Researcher: The target is the UPF0342 protein TCEL_00292 from Clostridiaceae. Its site spans several helical stretches and a loop near the C-terminus.

Target sequence: MNIYDKAHELARLLKNSPEVLEYKKMVEKIKQNEENKKIVEDLRKKELEVYSKQLQGIQVSKEELDAINNLYSIIQFNNDIRQYLEAERRFSILWQDIIKILGDAIEIDFNPNL

Starting minibinder, 66 residues: SKKEELEKAFRMLTYNFVKLLDILNGDDSDEEFEKFIKAQTDDEEVREILREMFDIMKELAKEIFS

Backbone model:
């Protein structure tokens, strides 16, 4: 059994995990409603812009943070988007845990907030 | 430095891969990631490495959702 066999085994476990399966289910629900799809896309684009500024040490404006908060305010009344974001959160935690395990093994900290 | 720029971007992209899936699956993913890449560095050599990373991430997203 070589390292590639173990990598494929991990991929199979990940693919069949409750976290990935629930996330894929919620992705399909979001795709069926264009308004919800656009809200999620807008949220993620705004978050990527914030991440970019944080990496550069540039202060994020109150207006940028307020725009994200306003989207979450809308989302709290949308059950499908809320379920999607919860499923994404759980999958993200699993992913970050896997990345941490691998990073520890090769002594690299992947956490961007070092 | 060039190394620091790559490390920061690599860590962010890798660590937050799941959140980025919505953008990676979007119609304008290339435009969004080009904006991110240009914001990180003016060094075109570093930019090209980041573009290659982005292409790999798109392929991984396809594997997850195929």

Modeller: Every structure and effect here is predicted, and none is measured. Each candidate is compared with the template, the best design so far.

Researcher: Binder Ile23, in helix 1, rests against target Arg44 and Leu48. Is binding increased, decreased or unchanged by I23L?

Modeller: Decreased, in the prediction. Leucine keeps target Leu48 but trades Arg44 for Lys45, and binder Lys35 loses its salt bridge to target Glu49. The different branching probably fits less well.

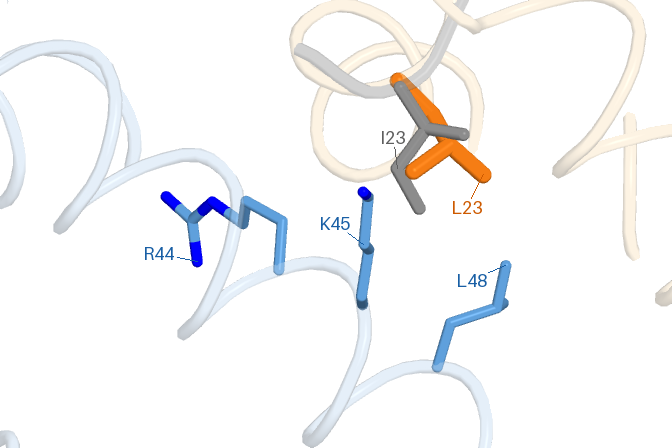
I23L beside target Arg44, Lys45 and Leu48, with the old side chain gray, the new one orange and target residues blue. Only one of the repeated predictions is pictured each time, with dashes for its possible hydrogen bonds; the text goes by what most predictions agree on, which may be fewer bonds.

Researcher: Binder Asp22 touches target Val40, forms a salt bridge with Arg44 and hydrogen-bonds to Tyr84. Would binding be better or worse after D22Q?

Modeller: Worse, as modelled, with no reliable placement of the binder. Glutamine is longer and neutral, so it likely cannot replace a carboxylate serving both polar partners.

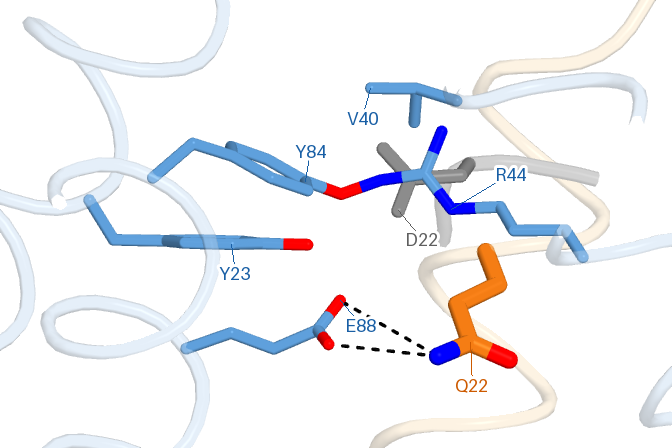
D22Q with target Val40, Arg44 and Tyr84.

Researcher: In helix 2, binder Phe36 lies against target Leu48, Ser52 and Leu55. Does F36H hurt binding?

Modeller: Yes, it is predicted to hurt badly, and the pose becomes uncertain. A smaller, polar ring presumably suits this leucine-rich patch poorly.

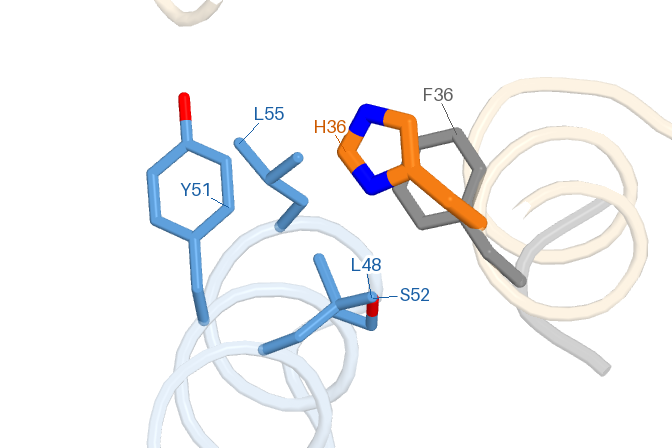
F36H with target Leu48, Tyr51, Ser52 and Leu55.

Researcher: Binder Phe10, in helix 1, meets Phe110 in the target's loop. If we swap in F10H, does the binder hold on any differently?

Modeller: Yes, its predicted hold is far weaker. No dependable pose emerges, but added polarity may disturb packing against the target or within the binder.

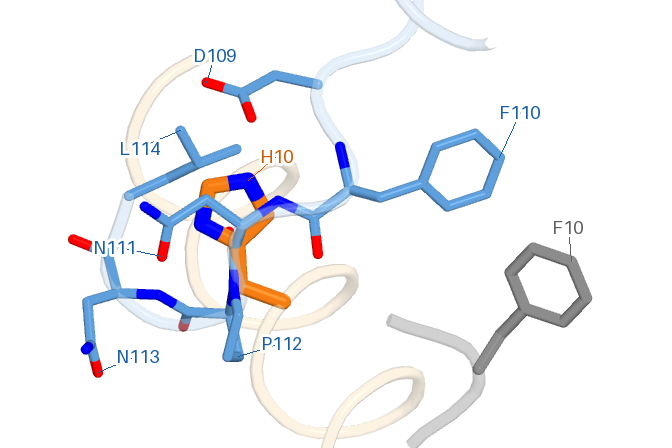
F10H laid onto the earlier design's pose, near target Asp109, Phe110 and Pro112.

Researcher: Back to binder Phe36, over target Leu48, Ser52 and Leu55. How would you classify the effect of F36L on binding?

Modeller: Predicted binding decreases. Leucine reaches only target Leu48. It costs less than histidine, suggesting that both hydrophobicity and breadth matter here.

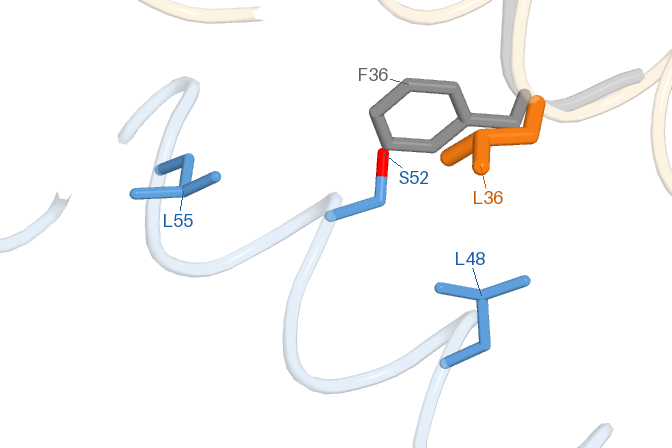
F36L with target Leu48, Ser52 and Leu55.

Researcher: Binder Leu21, in helix 1, leans on target Tyr23. Would the binder bind better or worse after L21D?

Modeller: Far worse, by prediction, and its position is unresolved. A charge pressed against an aromatic surface probably sheds water without gaining a compensating partner.

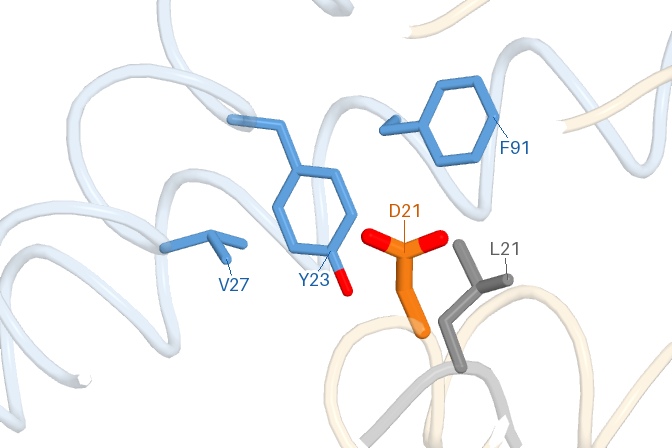
L21D with target Tyr23, Val27 and Phe91.

Researcher: Binder Ala9, also in helix 1, only grazes target Leu55. Does A9V hurt binding?

Modeller: No, it is predicted to help greatly, and this candidate becomes the template. Valine itself makes no lasting target contact. However, binder Lys8 gains a hydrogen bond to the target's Leu55 backbone, binder Tyr15 reaches target Phe110, and binder Glu32 no longer sits near the like-charged target Glu49. The benefit seems indirect, perhaps from a change in how the helices settle.

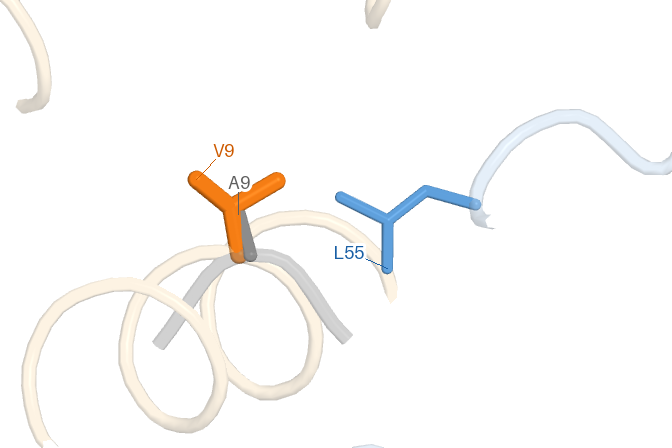
A9V with target Leu55.

Researcher: Binder Tyr15, midway along helix 1, has a backbone hydrogen bond to target Gln96 and touches Gln96, Phe110, Asn111 and Pro112. Does swapping in Y15K change the hold?

Modeller: Yes, the modelled hold drops sharply, leaving no trustworthy pose. A slender, charged lysine probably cannot span the target's helix and loop as the ring does.

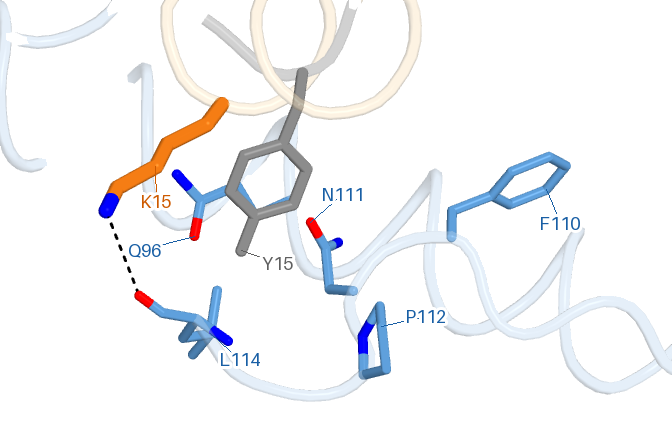
Y15K with target Gln96, Phe110, Asn111 and Pro112.

Researcher: Take binder Leu21 again, against target Tyr23. Is binding increased, decreased or unchanged with L21F?

Modeller: Essentially unchanged, as computed, so the template keeps leucine. Phenylalanine still meets target Tyr23, though binder Tyr15 loses target Phe110. Either hydrophobic side chain seems to serve where aspartate does not.

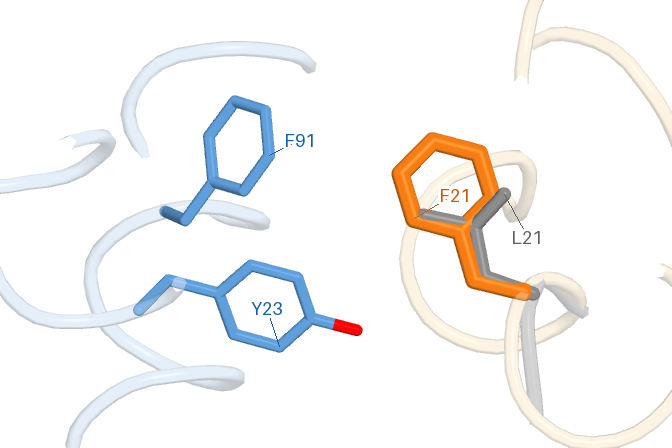
L21F with target Tyr23 and Phe91.

Researcher: Binder Arg11, in helix 1, hydrogen-bonds to the target's Asp109 backbone and lies on Phe110. Better or worse after R11L?

Modeller: Neither; predicted binding is similar, and arginine stays. Leucine keeps target Phe110 without the hydrogen bond. Binder Tyr15 loses target Pro112, and binder Glu32 again approaches target Glu49. Nonpolar packing may offset these costs.

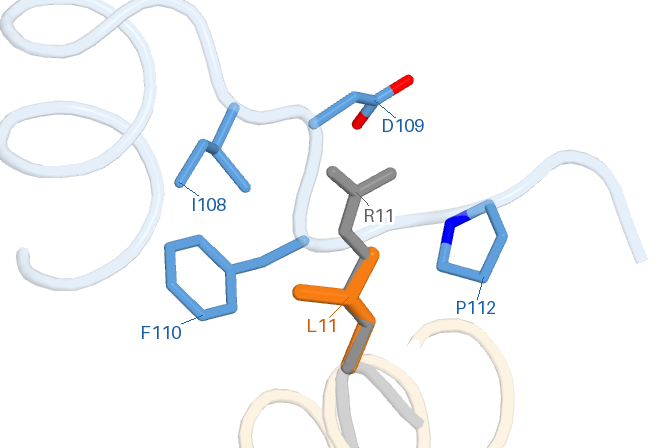
R11L with target Asp109, Phe110 and Pro112.

Researcher: Binder Val18, in helix 1, nestles among target Phe91, Ser92 and Trp95. Does V18P hurt binding?

Modeller: Yes, severely, in the prediction. Proline keeps those partners, and new contacts appear, including a salt bridge from binder Glu32 to target Lys45. But binder Tyr15 loses its hydrogen bond to target Gln96 and its contact with Phe110, while binder Asp22 leaves target Val40. Proline lacks a backbone amide hydrogen and likely distorts the helix.

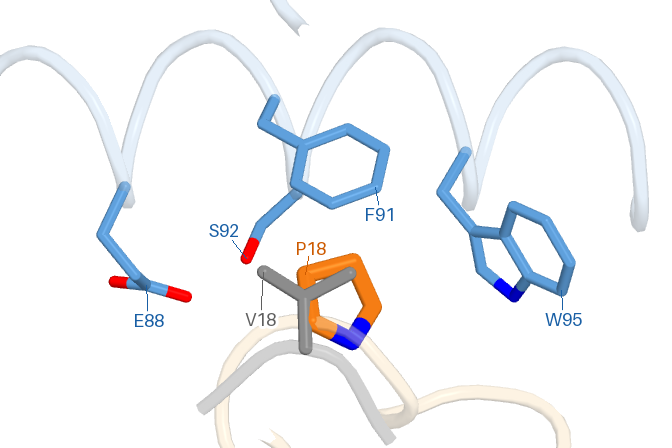
V18P with target Phe91, Ser92 and Trp95.

Researcher: If we put V18H into that same niche, does the binder hold on differently?

Modeller: Yes, it is expected to hold far less well, and it cannot be placed with confidence. Histidine is probably too bulky and polar for the space valine fills.

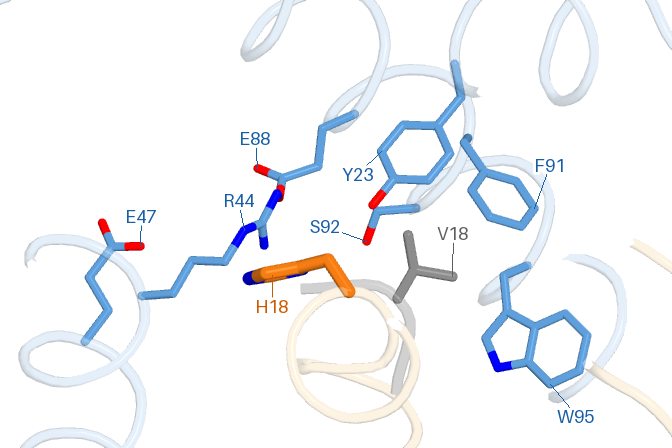
V18H with target Glu88, Phe91, Ser92 and Trp95.

Researcher: Binder Gln40, in helix 2, hydrogen-bonds to target Ser52 and touches Leu55. How would you classify Q40R?

Modeller: As a large decrease in predicted binding. Arginine bonds to the target's Leu55 backbone and touches Leu55 and Gln56, giving up Ser52. Binder Lys8 loses its bond to that same backbone, and binder Tyr15 loses target Phe110. The longer side chain may overshoot the serine and displace the lysine.

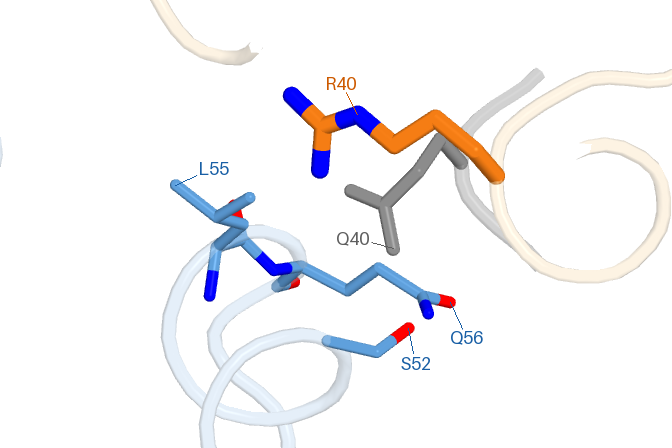
Q40R with target Ser52, Leu55 and Gln56.

Researcher: In this template, binder Phe10 only brushes target Phe110. Would binding be better or worse after F10Y?

Modeller: Much worse, as modelled. Tyrosine's contact is equally faint, but binder Thr14 and Tyr15 lose target Phe110, and binder Lys8 loses its bond to target Leu55. Together with histidine's result, this suggests that polar groups here upset the binder's own packing.

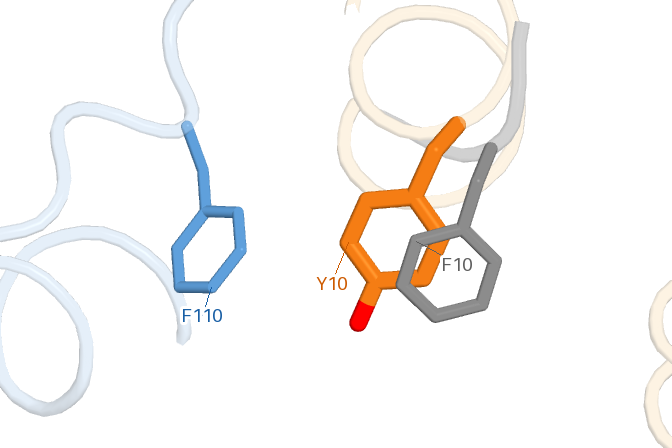
F10Y with target Phe110.

Researcher: Binder Gly26, in the loop after helix 1, scarcely reaches target Glu41. Does G26A hurt binding?

Modeller: No, it is predicted to help, and it joins A9V in the template. Alanine rests against target Glu41, and binder Phe65 picks up target Lys24. The methyl group may fill a small gap and stiffen the loop.

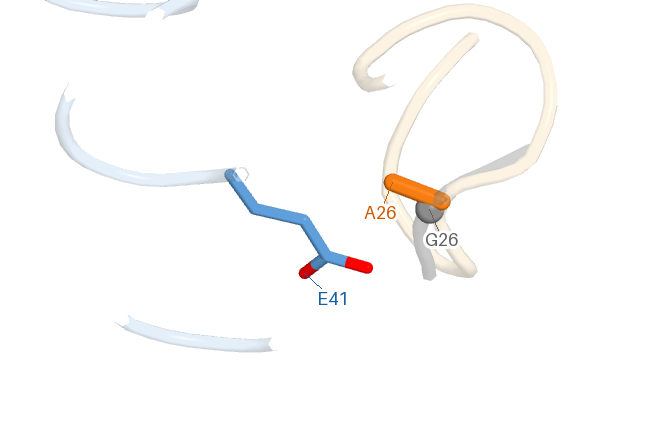
G26A with target Glu41.

Researcher: Binder Arg11 still bonds to the target's Asp109 backbone and lies on Phe110. Does swapping in R11K alter the hold?

Modeller: Yes, the predicted hold weakens, so arginine stays. Lysine keeps both interactions and also presses against target Asp109. The contacts do not explain why it fares worse when leucine is tolerated.

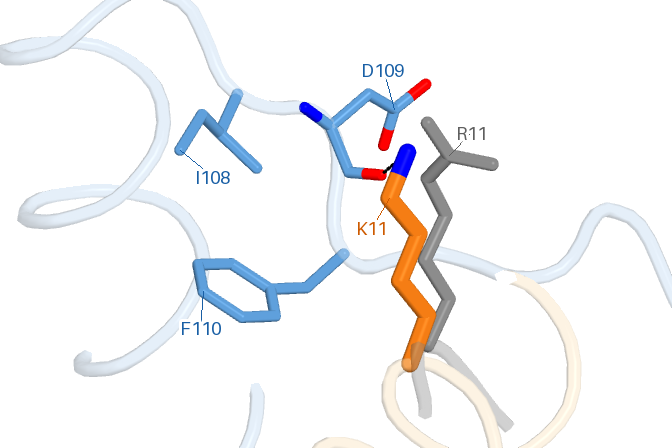
R11K with target Ile108, Asp109 and Phe110.

Researcher: Which design is best overall?

Modeller: The one carrying A9V and G26A. It is predicted to bind far better than the start, with a confidently modelled interface.

Final sequence: SKKEELEKVFRMLTYNFVKLLDILNADDSDEEFEKFIKAQTDDEEVREILREMFDIMKELAKEIFS

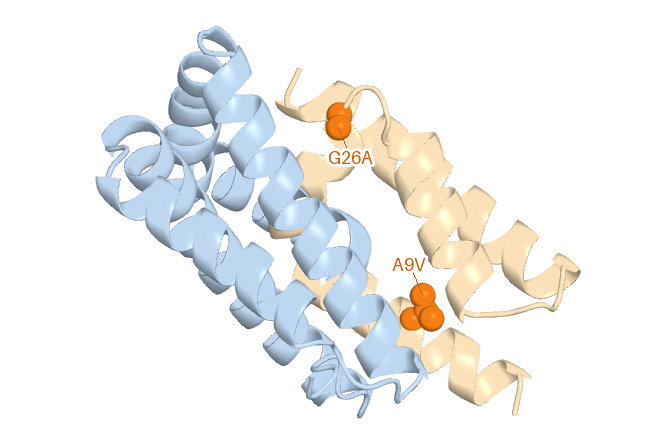
The final complex, with the target pale blue, the binder pale orange and the A9V and G26A side chains as orange spheres.

Researcher: What does this target want from a binder?

Modeller: The predictions favor an unbroken helix 1 carrying most of the interface. Binder Tyr15 supplies a broad ring between target Gln96 and the loop, and binder Val18 a compact nonpolar group beside target Phe91 and Trp95. Binder position 21 takes leucine or phenylalanine against target Tyr23. Binder Asp22 offers a short acid to target Arg44 and Tyr84, and isoleucine is preferred to leucine at binder position 23.

On helix 2, they favor the wide hydrophobic ring of binder Phe36 across target Leu48 and Leu55, with binder Gln40 bonding to target Ser52. Binder positions with little direct contact matter too: valine at 9, phenylalanine at 10 and alanine at 26. Position 11 accepts arginine or leucine more readily than lysine.

They argue against proline in the middle of helix 1, arginine at binder position 40, and polar or charged replacements at binder positions 10, 15, 18, 21 and 36.